The target was a peptidoglycan binding-like domain-containing protein from unclassified Deltaproteobacteria, possibly a single domain of it.

Target sequence: MQFLDEKNNPLANQKYIIEIDGILSKGSTDGDGKIEQSIPPNARGGKIVIGELRDEYLLNFGHIDPIEEISGVQGRLNNLGYDCGLIDGVLGKQTKEALLAYQNDHGLNKSGDIDEETRRHLKEKHGS

Starting minibinder sequence: SRPRAYLPLLLLSKRGRPLRVTMEMDSAYVEAIARLSPEEVEAAAANIERQGRARGKSDEQIAFAIEQHREQVRAAKEARRQ

A model of the two together, with the target as the first chain:
Amino acid sequence: MQFLDEKNNPLANQKYIIEIDGILSKGSTDGDGKIEQSIPPNARGGKIVIGELRDEYLLNFGHIDPIEEISGVQGRLNNLGYDCGLIDGVLGKQTKEALLAYQNDHGLNKSGDIDEETRRHLKEKHGS
Amino acid sequence: SRPRAYLPLLLLSKRGRPLRVTMEMDSAYVEAIARLSPEEVEAAAANIERQGRARGKSDEQIAFAIEQHREQVRAAKEARRQ
């Protein structure tokens, strides 16, 4: 994982604290702006605090849980632009709003819930 | 084995400072984003705006979120071609 400024120059030799799925580690970026940690292939999310001003950035590692999980539904909705916010596996208010928007846009039953029709449609639309 | 793609992603700090990150992404994620049609990208942008306004986000916050999604799609399509 490599960090660059707006102009694609490496964010080199910067101290950082990184959290990956709740596990904290720290280090310094190298001359190319790369971190020391290996990212697990199933990592979902985290955050990094980096630089002299200690700016905090949220990270999405691109893992998509199975469609059978609430978190898998949330990830697919987010990828299609139906923002559930945090992928936490909880059917909260923001996730229900995203489900209603999705169901409305696609002519589905407007349950605001993860029903089988919505799950099947979402898996087909997302392609996985 | 799963093919991996390095995606250049646009991030925004809580203070509003932009940063670019290049990371390996799962092929399932890349393919899902890359297959979006132009119409689907515009629908996602409209939904991002609709939800952002309902949540009281500023015009600047909404524009950044839309640009972030467009950049993700563009990067994923480019990566799939390679």
């Amino acid at each position: 994982m490599q960090f660059l400024d707006e102009k694609n120059n490496p964010l080199a030799n910067q101290k950082y604290i990184i959290e990956i799925d709740g596990i904290l580690s720290k280090g310094s970026t190298d001359g190319d702006g790369k971190i020391e940690q290996s990212i697990p292939p199933n990592a979902r999310g985290g955050k990094i605090v980096i630089g002299e001003l200690r700016d905090e950035y949220l990270l999405n590692f691109g893992h998509i849980d199975p469609i059978e999980e609430i978190s898998g539904v949330q990830g697919r909705l987010n990828n299609l632009g139906y923002d559930c916010g945090l992928i936490d596996g909880v059917l909260g208010k923001q996730t229900k709003e995203a489900l209603l928007a999705y169901q409305n846009d696609h002519g589905l039953n407007k349950s605001g819930d993860i029903d089988e029709e919505t799950r099947r449609h979402l898996k087909e639309k997302h392609g996985s | 084995s799963r093919p991996r793609a390095y995606l250049p992603l646009l991030l925004l700090s809580k203070r509003g400072r932009p940063l670019r990150v290049t990371m390996e992404m799962d092929s399932a994620y890349v393919e899902a984003i890359a297959r979006l049609s132009p119409e689907e990208v515009e629908a996602a942008a409209a939904n991002i705006e609709r939800q952002g306004r309902a949540r009281g986000k500023s015009d600047e916050q909404i524009a950044f979120a839309i640009e972030q999604h467009r950049e993700q799609v563009r990067a994923a399509k480019e990566a799939r071609r390679q």

All structures were modelled, and every effect on binding is a prediction drawn from them rather than a measurement.

The first mutant changed the binder's leucine 11 to phenylalanine and arginine 35 to methionine, and predicted binding suffered. The larger ring at position 11 lay against the target's Leu58 and Leu59 instead of Tyr57, while Met35 gave up the arginine's contact with the target's Gly127. Either loss could have mattered, and the starting design remained the running best.

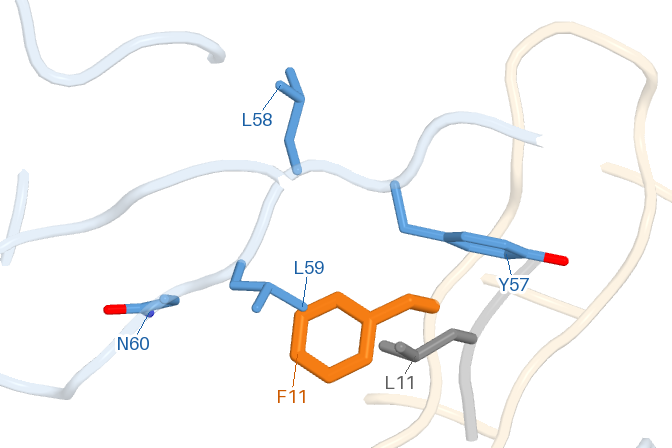
Leucine 11 to phenylalanine near the target's Tyr57, Leu58 and Leu59, with the old side chain gray, the new one orange and target residues blue. Each close-up shows one of several predicted models, with close polar atoms joined by dashes; the text counts only contacts that most of the models share.

With lysine 14 to alanine and aspartate 26 to glutamate, computed affinity came out even with the running best. Shortening the binder's loop residue 14 removed a salt bridge and a backbone hydrogen bond to the target's Glu56, while the longer Glu26 reached the target's His63. Gain and loss may have cancelled, and neither change was kept.

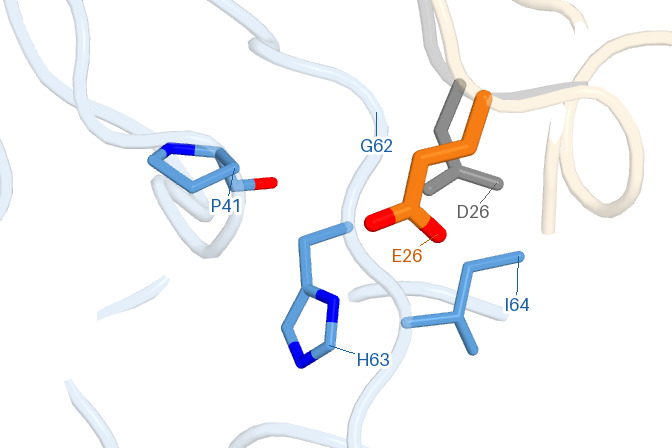
Aspartate 26 to glutamate near the target's Gly62, His63 and Ile64.

Changing leucine 12 to valine and methionine 23 to lysine was predicted to disfavor complex formation. Residue 12 only grazed the target's Tyr57 in either form. Lys23, on the binder's second strand, still lay against the target's Met1 and Phe61, but brought a charge to nonpolar neighbors, a plausible cost. The pair was discarded.

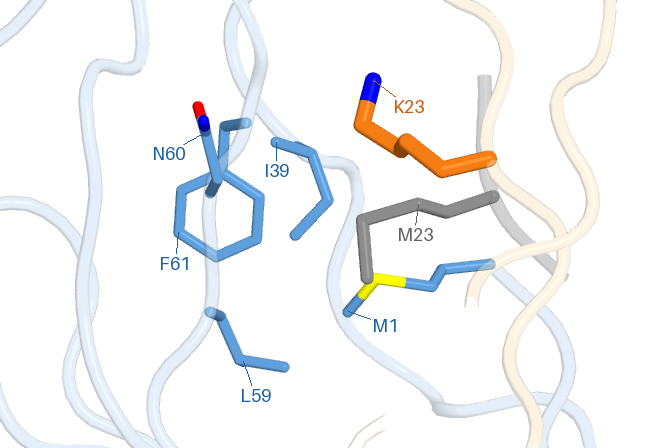
Methionine 23 to lysine near the target's Met1, Leu59 and Phe61.

Arginine 20 to leucine with asparagine 47 to glutamate rendered the modelled binder less sticky, and was also dropped. Leu20 preserved the backbone pairing with the target's Leu4 but lost a hydrogen bond to Glu6. In the binder's second helix, Glu47 lost the bond to the backbone of the target's Gly81, perhaps because a carboxylate, unlike an amide, has no hydrogen to donate.

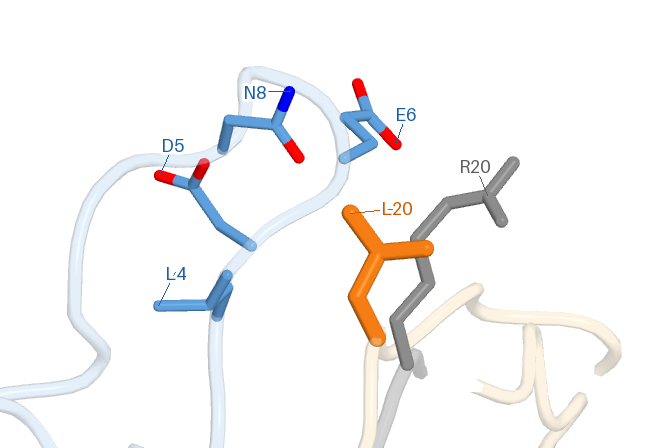
Arginine 20 to leucine near the target's Leu4, Asp5, Glu6 and Asn8.

On changing serine 13 to arginine and methionine 25 to tyrosine, predicted binding was essentially unaffected. Arg13 replaced a hydrogen bond to the target's Asp55 with a salt bridge, and Tyr25 added a bond to the backbone of the target's Asn60. The binder's loop residues Lys14 and Arg15 lost hydrogen bonds, possibly offsetting these gains, and the running best stood.

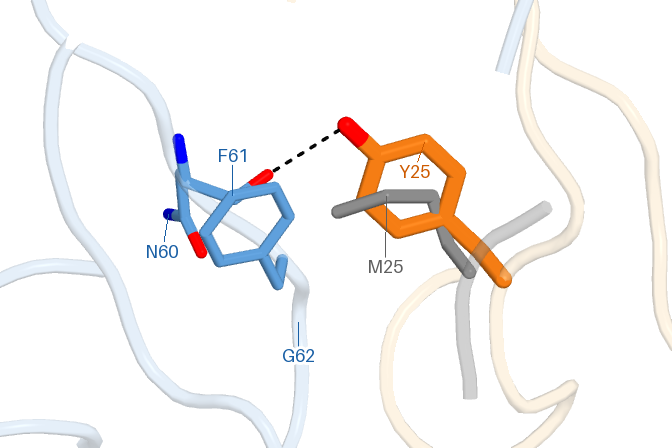
Methionine 25 to tyrosine near the target's Asn60, Phe61 and Gly62.

The computed affinity of the mutant carrying threonine 22 to isoleucine and glutamine 51 to methionine came out far ahead. Ile22 retained the backbone pairing with the target's Gln2 and added side-chain contact with Leu4. In the second helix, Met51 exchanged a hydrogen bond to the backbone of the target's Asp83 for packing against Tyr82 and Ala98. Covering nonpolar surface probably helped, although the two contributions could not be separated. This mutant became the running best.

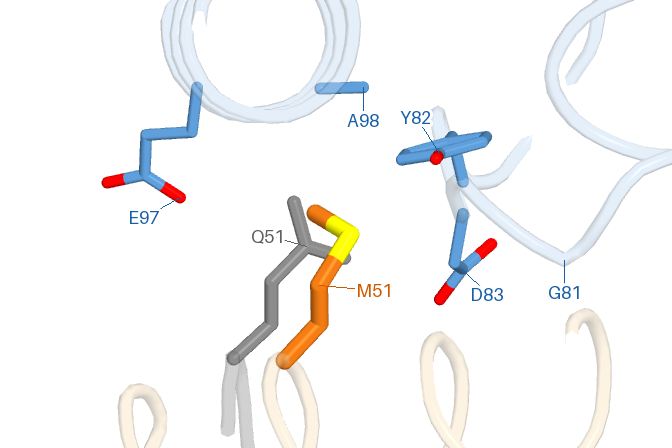
Glutamine 51 to methionine near the target's Tyr82, Asp83 and Ala98.

Methionine 25 to glutamine with asparagine 47 to leucine was predicted to disfavor complex formation strongly, and was rejected. Gln25 stayed against the target's Phe61 and bonded to the Asn60 backbone. Leu47 still touched the target's Gly81 and Tyr82 but could not reproduce the asparagine's hydrogen bonds to Leu80 and Tyr82. Taken with the glutamate result, this suggested that the site preferred a small, neutral hydrogen-bonding group.

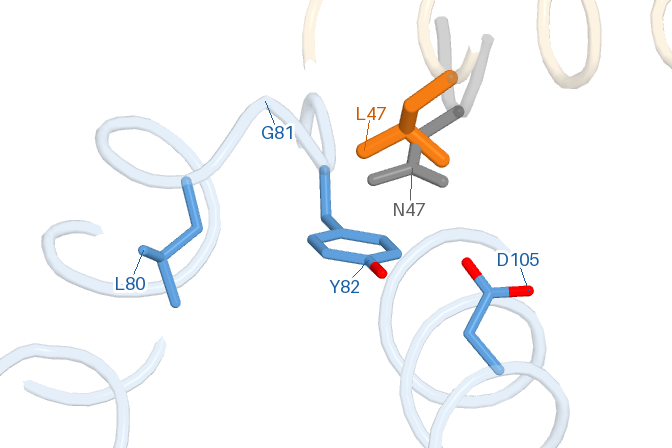
Asparagine 47 to leucine near the target's Leu80, Gly81 and Tyr82.

Isoleucine 22 to valine with arginine 35 to valine made the modelled binder less sticky. The smaller Val22 kept its backbone pairing but no longer reached the target's Leu4. In the first helix, Val35 lost the arginine's faint contact with the target's His126 and Gly127. Neither change was carried forward.

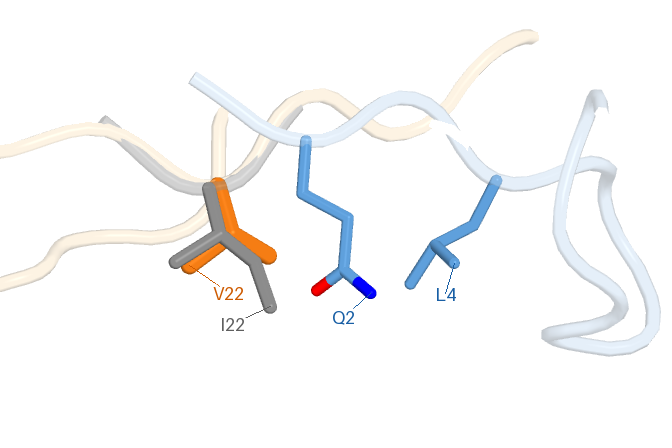
Isoleucine 22 to valine near the target's Gln2 and Leu4.

With tyrosine 29 to lysine and arginine 35 to tryptophan, predicted binding suffered greatly. Tyr29, in the first helix, had rested on the target's Gly62, whereas the lysine bonded to the backbone of the target's Pro40 and Pro41. Trp35 found no lasting partner. The ring may have helped to seat this helix, and the running best was retained.

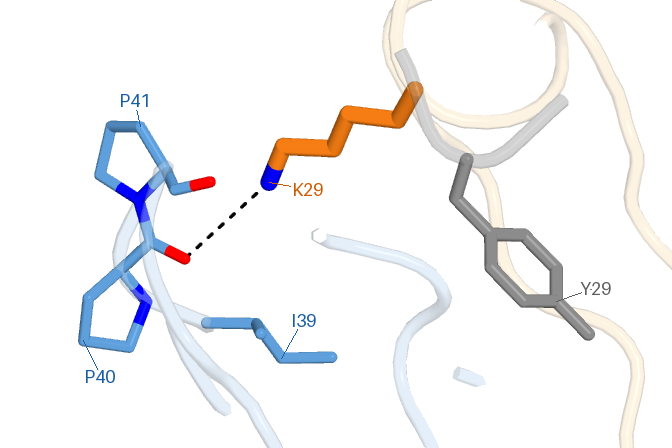
Tyrosine 29 to lysine near the target's Ile39, Pro40 and Pro41, with the old binder laid onto the new pose.

Methionine 23 to tyrosine with methionine 51 to leucine came out even in computed affinity. Tyr23 maintained contact with the target's Met1 and Phe61 and added a bond to the Asn60 backbone, while Leu51 covered the target's Tyr82 and Ala98 as methionine had. Both sites appeared to accept another uncharged, largely hydrophobic residue, but the pair was not adopted.

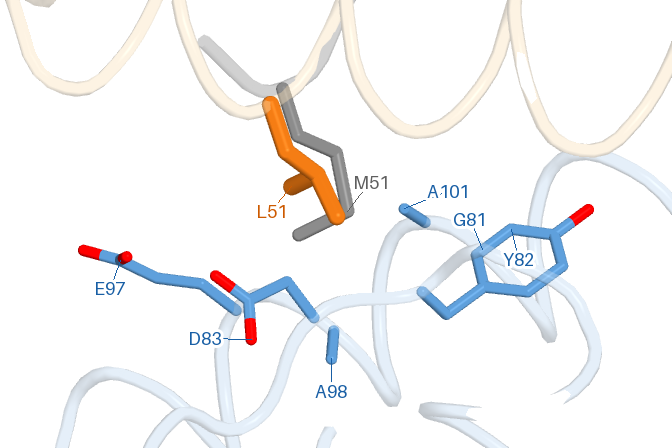
Methionine 51 to leucine near the target's Tyr82, Glu97 and Ala98.

Leucine 19 to isoleucine with arginine 35 to leucine was expected to disfavor complex formation, and was set aside. On the second strand, Leu19 had touched the target's Phe3, Leu11 and Tyr57, but isoleucine reached only Tyr57. Its branch, closer to the backbone, probably fitted this hydrophobic patch less well. Leu35 made no persistent contact and may have shared the cost.

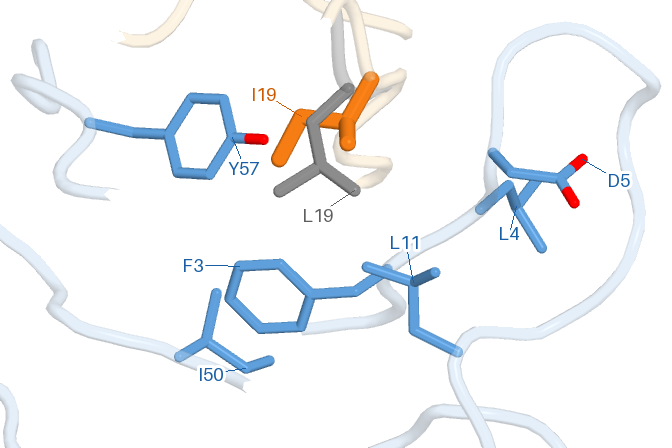
Leucine 19 to isoleucine near the target's Phe3, Leu11 and Tyr57.

Isoleucine 22 to valine, now paired with phenylalanine 64 to valine, left the modelled binder no more or less sticky, so the running best stood. Val22 again lost the target's Leu4, and the binder's residue 64 had no stable target contact in either form. The Leu4 contact thus seemed dispensable, casting suspicion on Val35 in the earlier pairing.

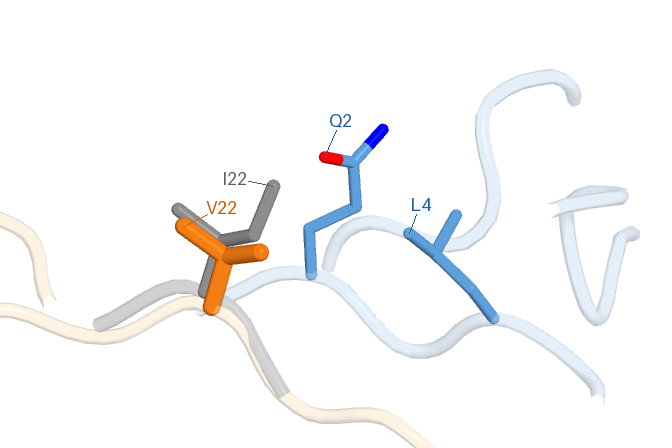
Isoleucine 22 to valine beside the target's Gln2 and Leu4.

On changing serine 13 to glutamate and arginine 20 to tyrosine, predicted binding was about the same, and neither change was kept. Glu13 placed a negative charge beside the target's Asp55, with no evident net penalty. Tyr20 lay against the target's Glu6 and preserved the pairing with Leu4, suggesting that the backbone mattered more here than the side chain.

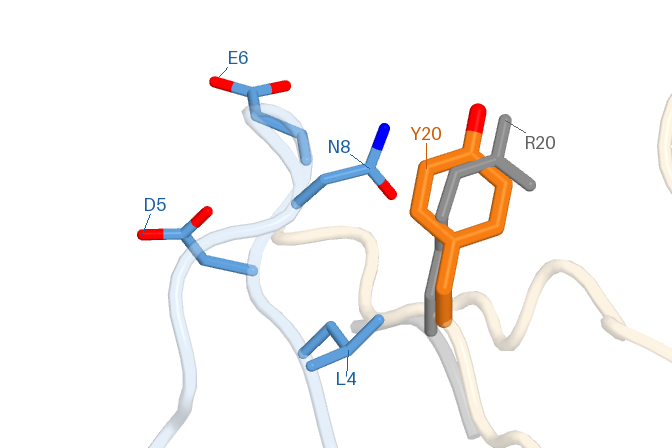
Arginine 20 to tyrosine near the target's Leu4, Glu6 and Asn8.

The computed affinity of the serine 13 to alanine and proline 18 to alanine mutant was level with the running best, which stayed in place. Ala13 lost the hydrogen bond to the target's Asp55 but still touched Asp55 and Tyr57. Ala18, which has the backbone NH that proline lacks, formed a backbone hydrogen bond with the target's Glu6. Position 13 had now proved tolerant of positive, negative and nonpolar residues in these pairings.

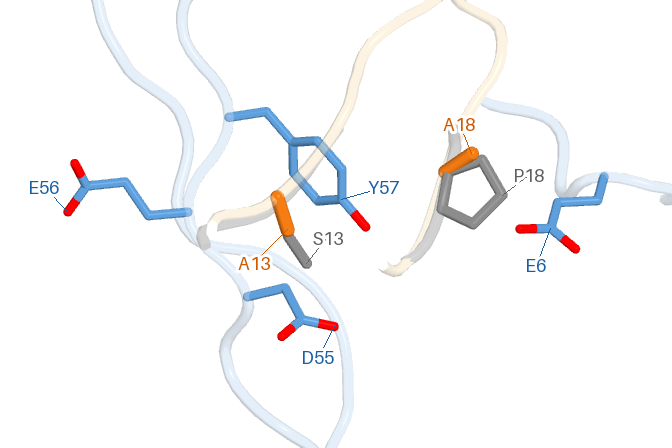
Serine 13 to alanine and proline 18 to alanine near the target's Glu6, Asp55 and Tyr57.

Arginine 35 to lysine with methionine 51 to tyrosine was predicted to disfavor complex formation heavily, and was discarded. Lys35 kept the charge but held no target contact. Tyr51 left the target's Tyr82 and Ala98 for Ala101, and the binder's Asn47 lost its bond to the target's Leu80. The rigid ring was probably too bulky for a site that accommodated methionine and leucine.

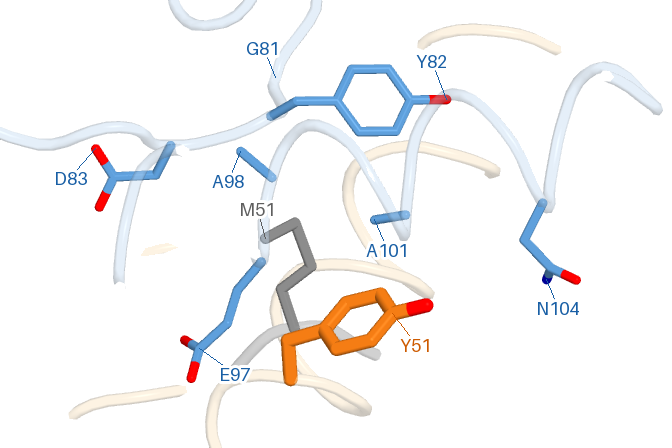
Methionine 51 to tyrosine near the target's Tyr82, Ala98 and Ala101.

Arginine 17 to histidine with leucine 36 to histidine left the modelled binder about as sticky as before. His17 preserved the backbone bond to the target's Tyr57 and hydrogen-bonded to Asp55, apparently an adequate substitute for arginine. Residue 36 only brushed the target's Asn79 and Leu80 in either form. The running best was unchanged.

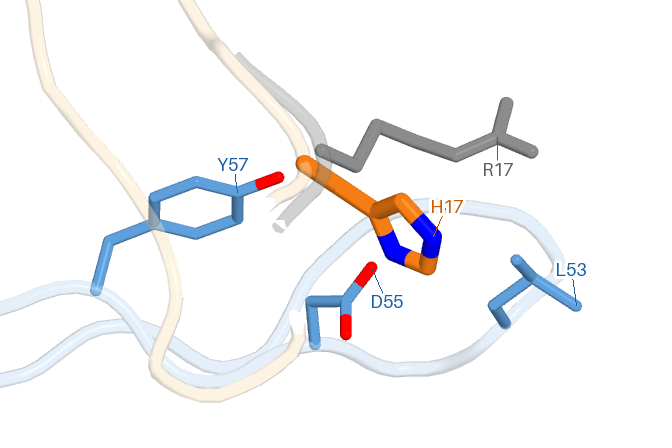
Arginine 17 to histidine near the target's Leu53, Asp55 and Tyr57.

With glutamine 68 to asparagine and glutamine 72 to methionine, predicted binding improved, and both changes were kept. Neither position, in the third helix, made steady target contact before or after. Elsewhere, the binder's Tyr29 and Ile48 gained hydrogen bonds to the target's Asn60 and Gly81, respectively, while Lys14, Ile22 and Met25 lost contacts. The effect may have been indirect, as the contacts did not clearly explain it.

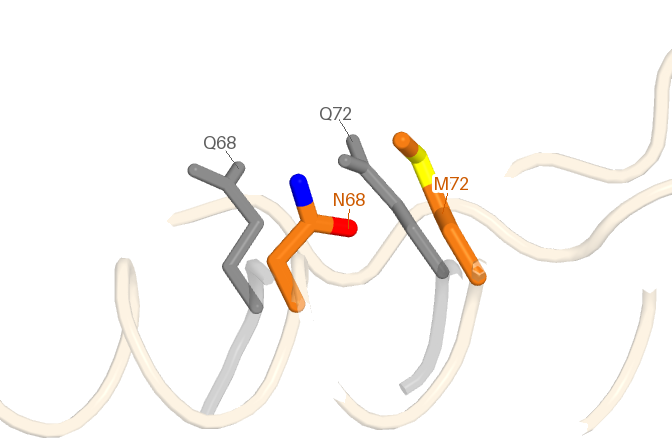
Glutamine 68 to asparagine and glutamine 72 to methionine, with no target residue close enough to be drawn.

This mutant was the best design overall, with a confidently modelled interface and predicted binding far better than at the start. It carried Ile22, Met51, Asn68 and Met72.

Final minibinder sequence: SRPRAYLPLLLLSKRGRPLRVIMEMDSAYVEAIARLSPEEVEAAAANIERMGRARGKSDEQIAFAIENHREMVRAAKEARRQ

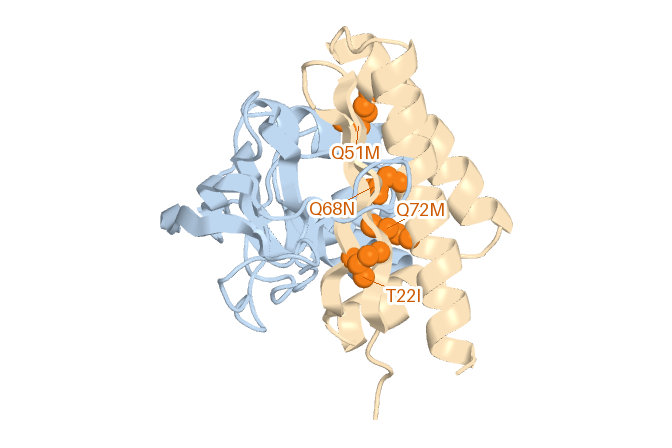
The whole final complex, with the target pale blue, the binder pale orange and the side chains that differ from the start as orange spheres.

Although paired changes left individual effects uncertain, the predictions favored a binder that engaged both the target's strands and its helical region. Binder positions 20 and 22 paired through their backbones with the target's Leu4 and Gln2. Beside them, leucine at 19 and an uncharged, largely hydrophobic residue at 23 covered the target's Met1, Phe3, Leu11, Tyr57 and Phe61. The binder's Arg15 and Arg17 met the target's Asp55, though histidine also served at 17.

Among the binder's helices, the predictions favored tyrosine at 29, arginine at 35, hydrogen-bonding asparagine at 47, and methionine or leucine at 51 against the target's Tyr82 and Ala98, with Asn68 and Met72 away from the interface. The binder's Arg50 and Arg55, never varied, formed salt bridges to the target's Asp105 and to Asp83 and Glu97, respectively. The changes to avoid, each seen only alongside another, were phenylalanine at 11, isoleucine at 19, lysine at 23 or 29, glutamate or leucine at 47, tyrosine at 51, and every tested replacement of Arg35, despite its slight contact with the target.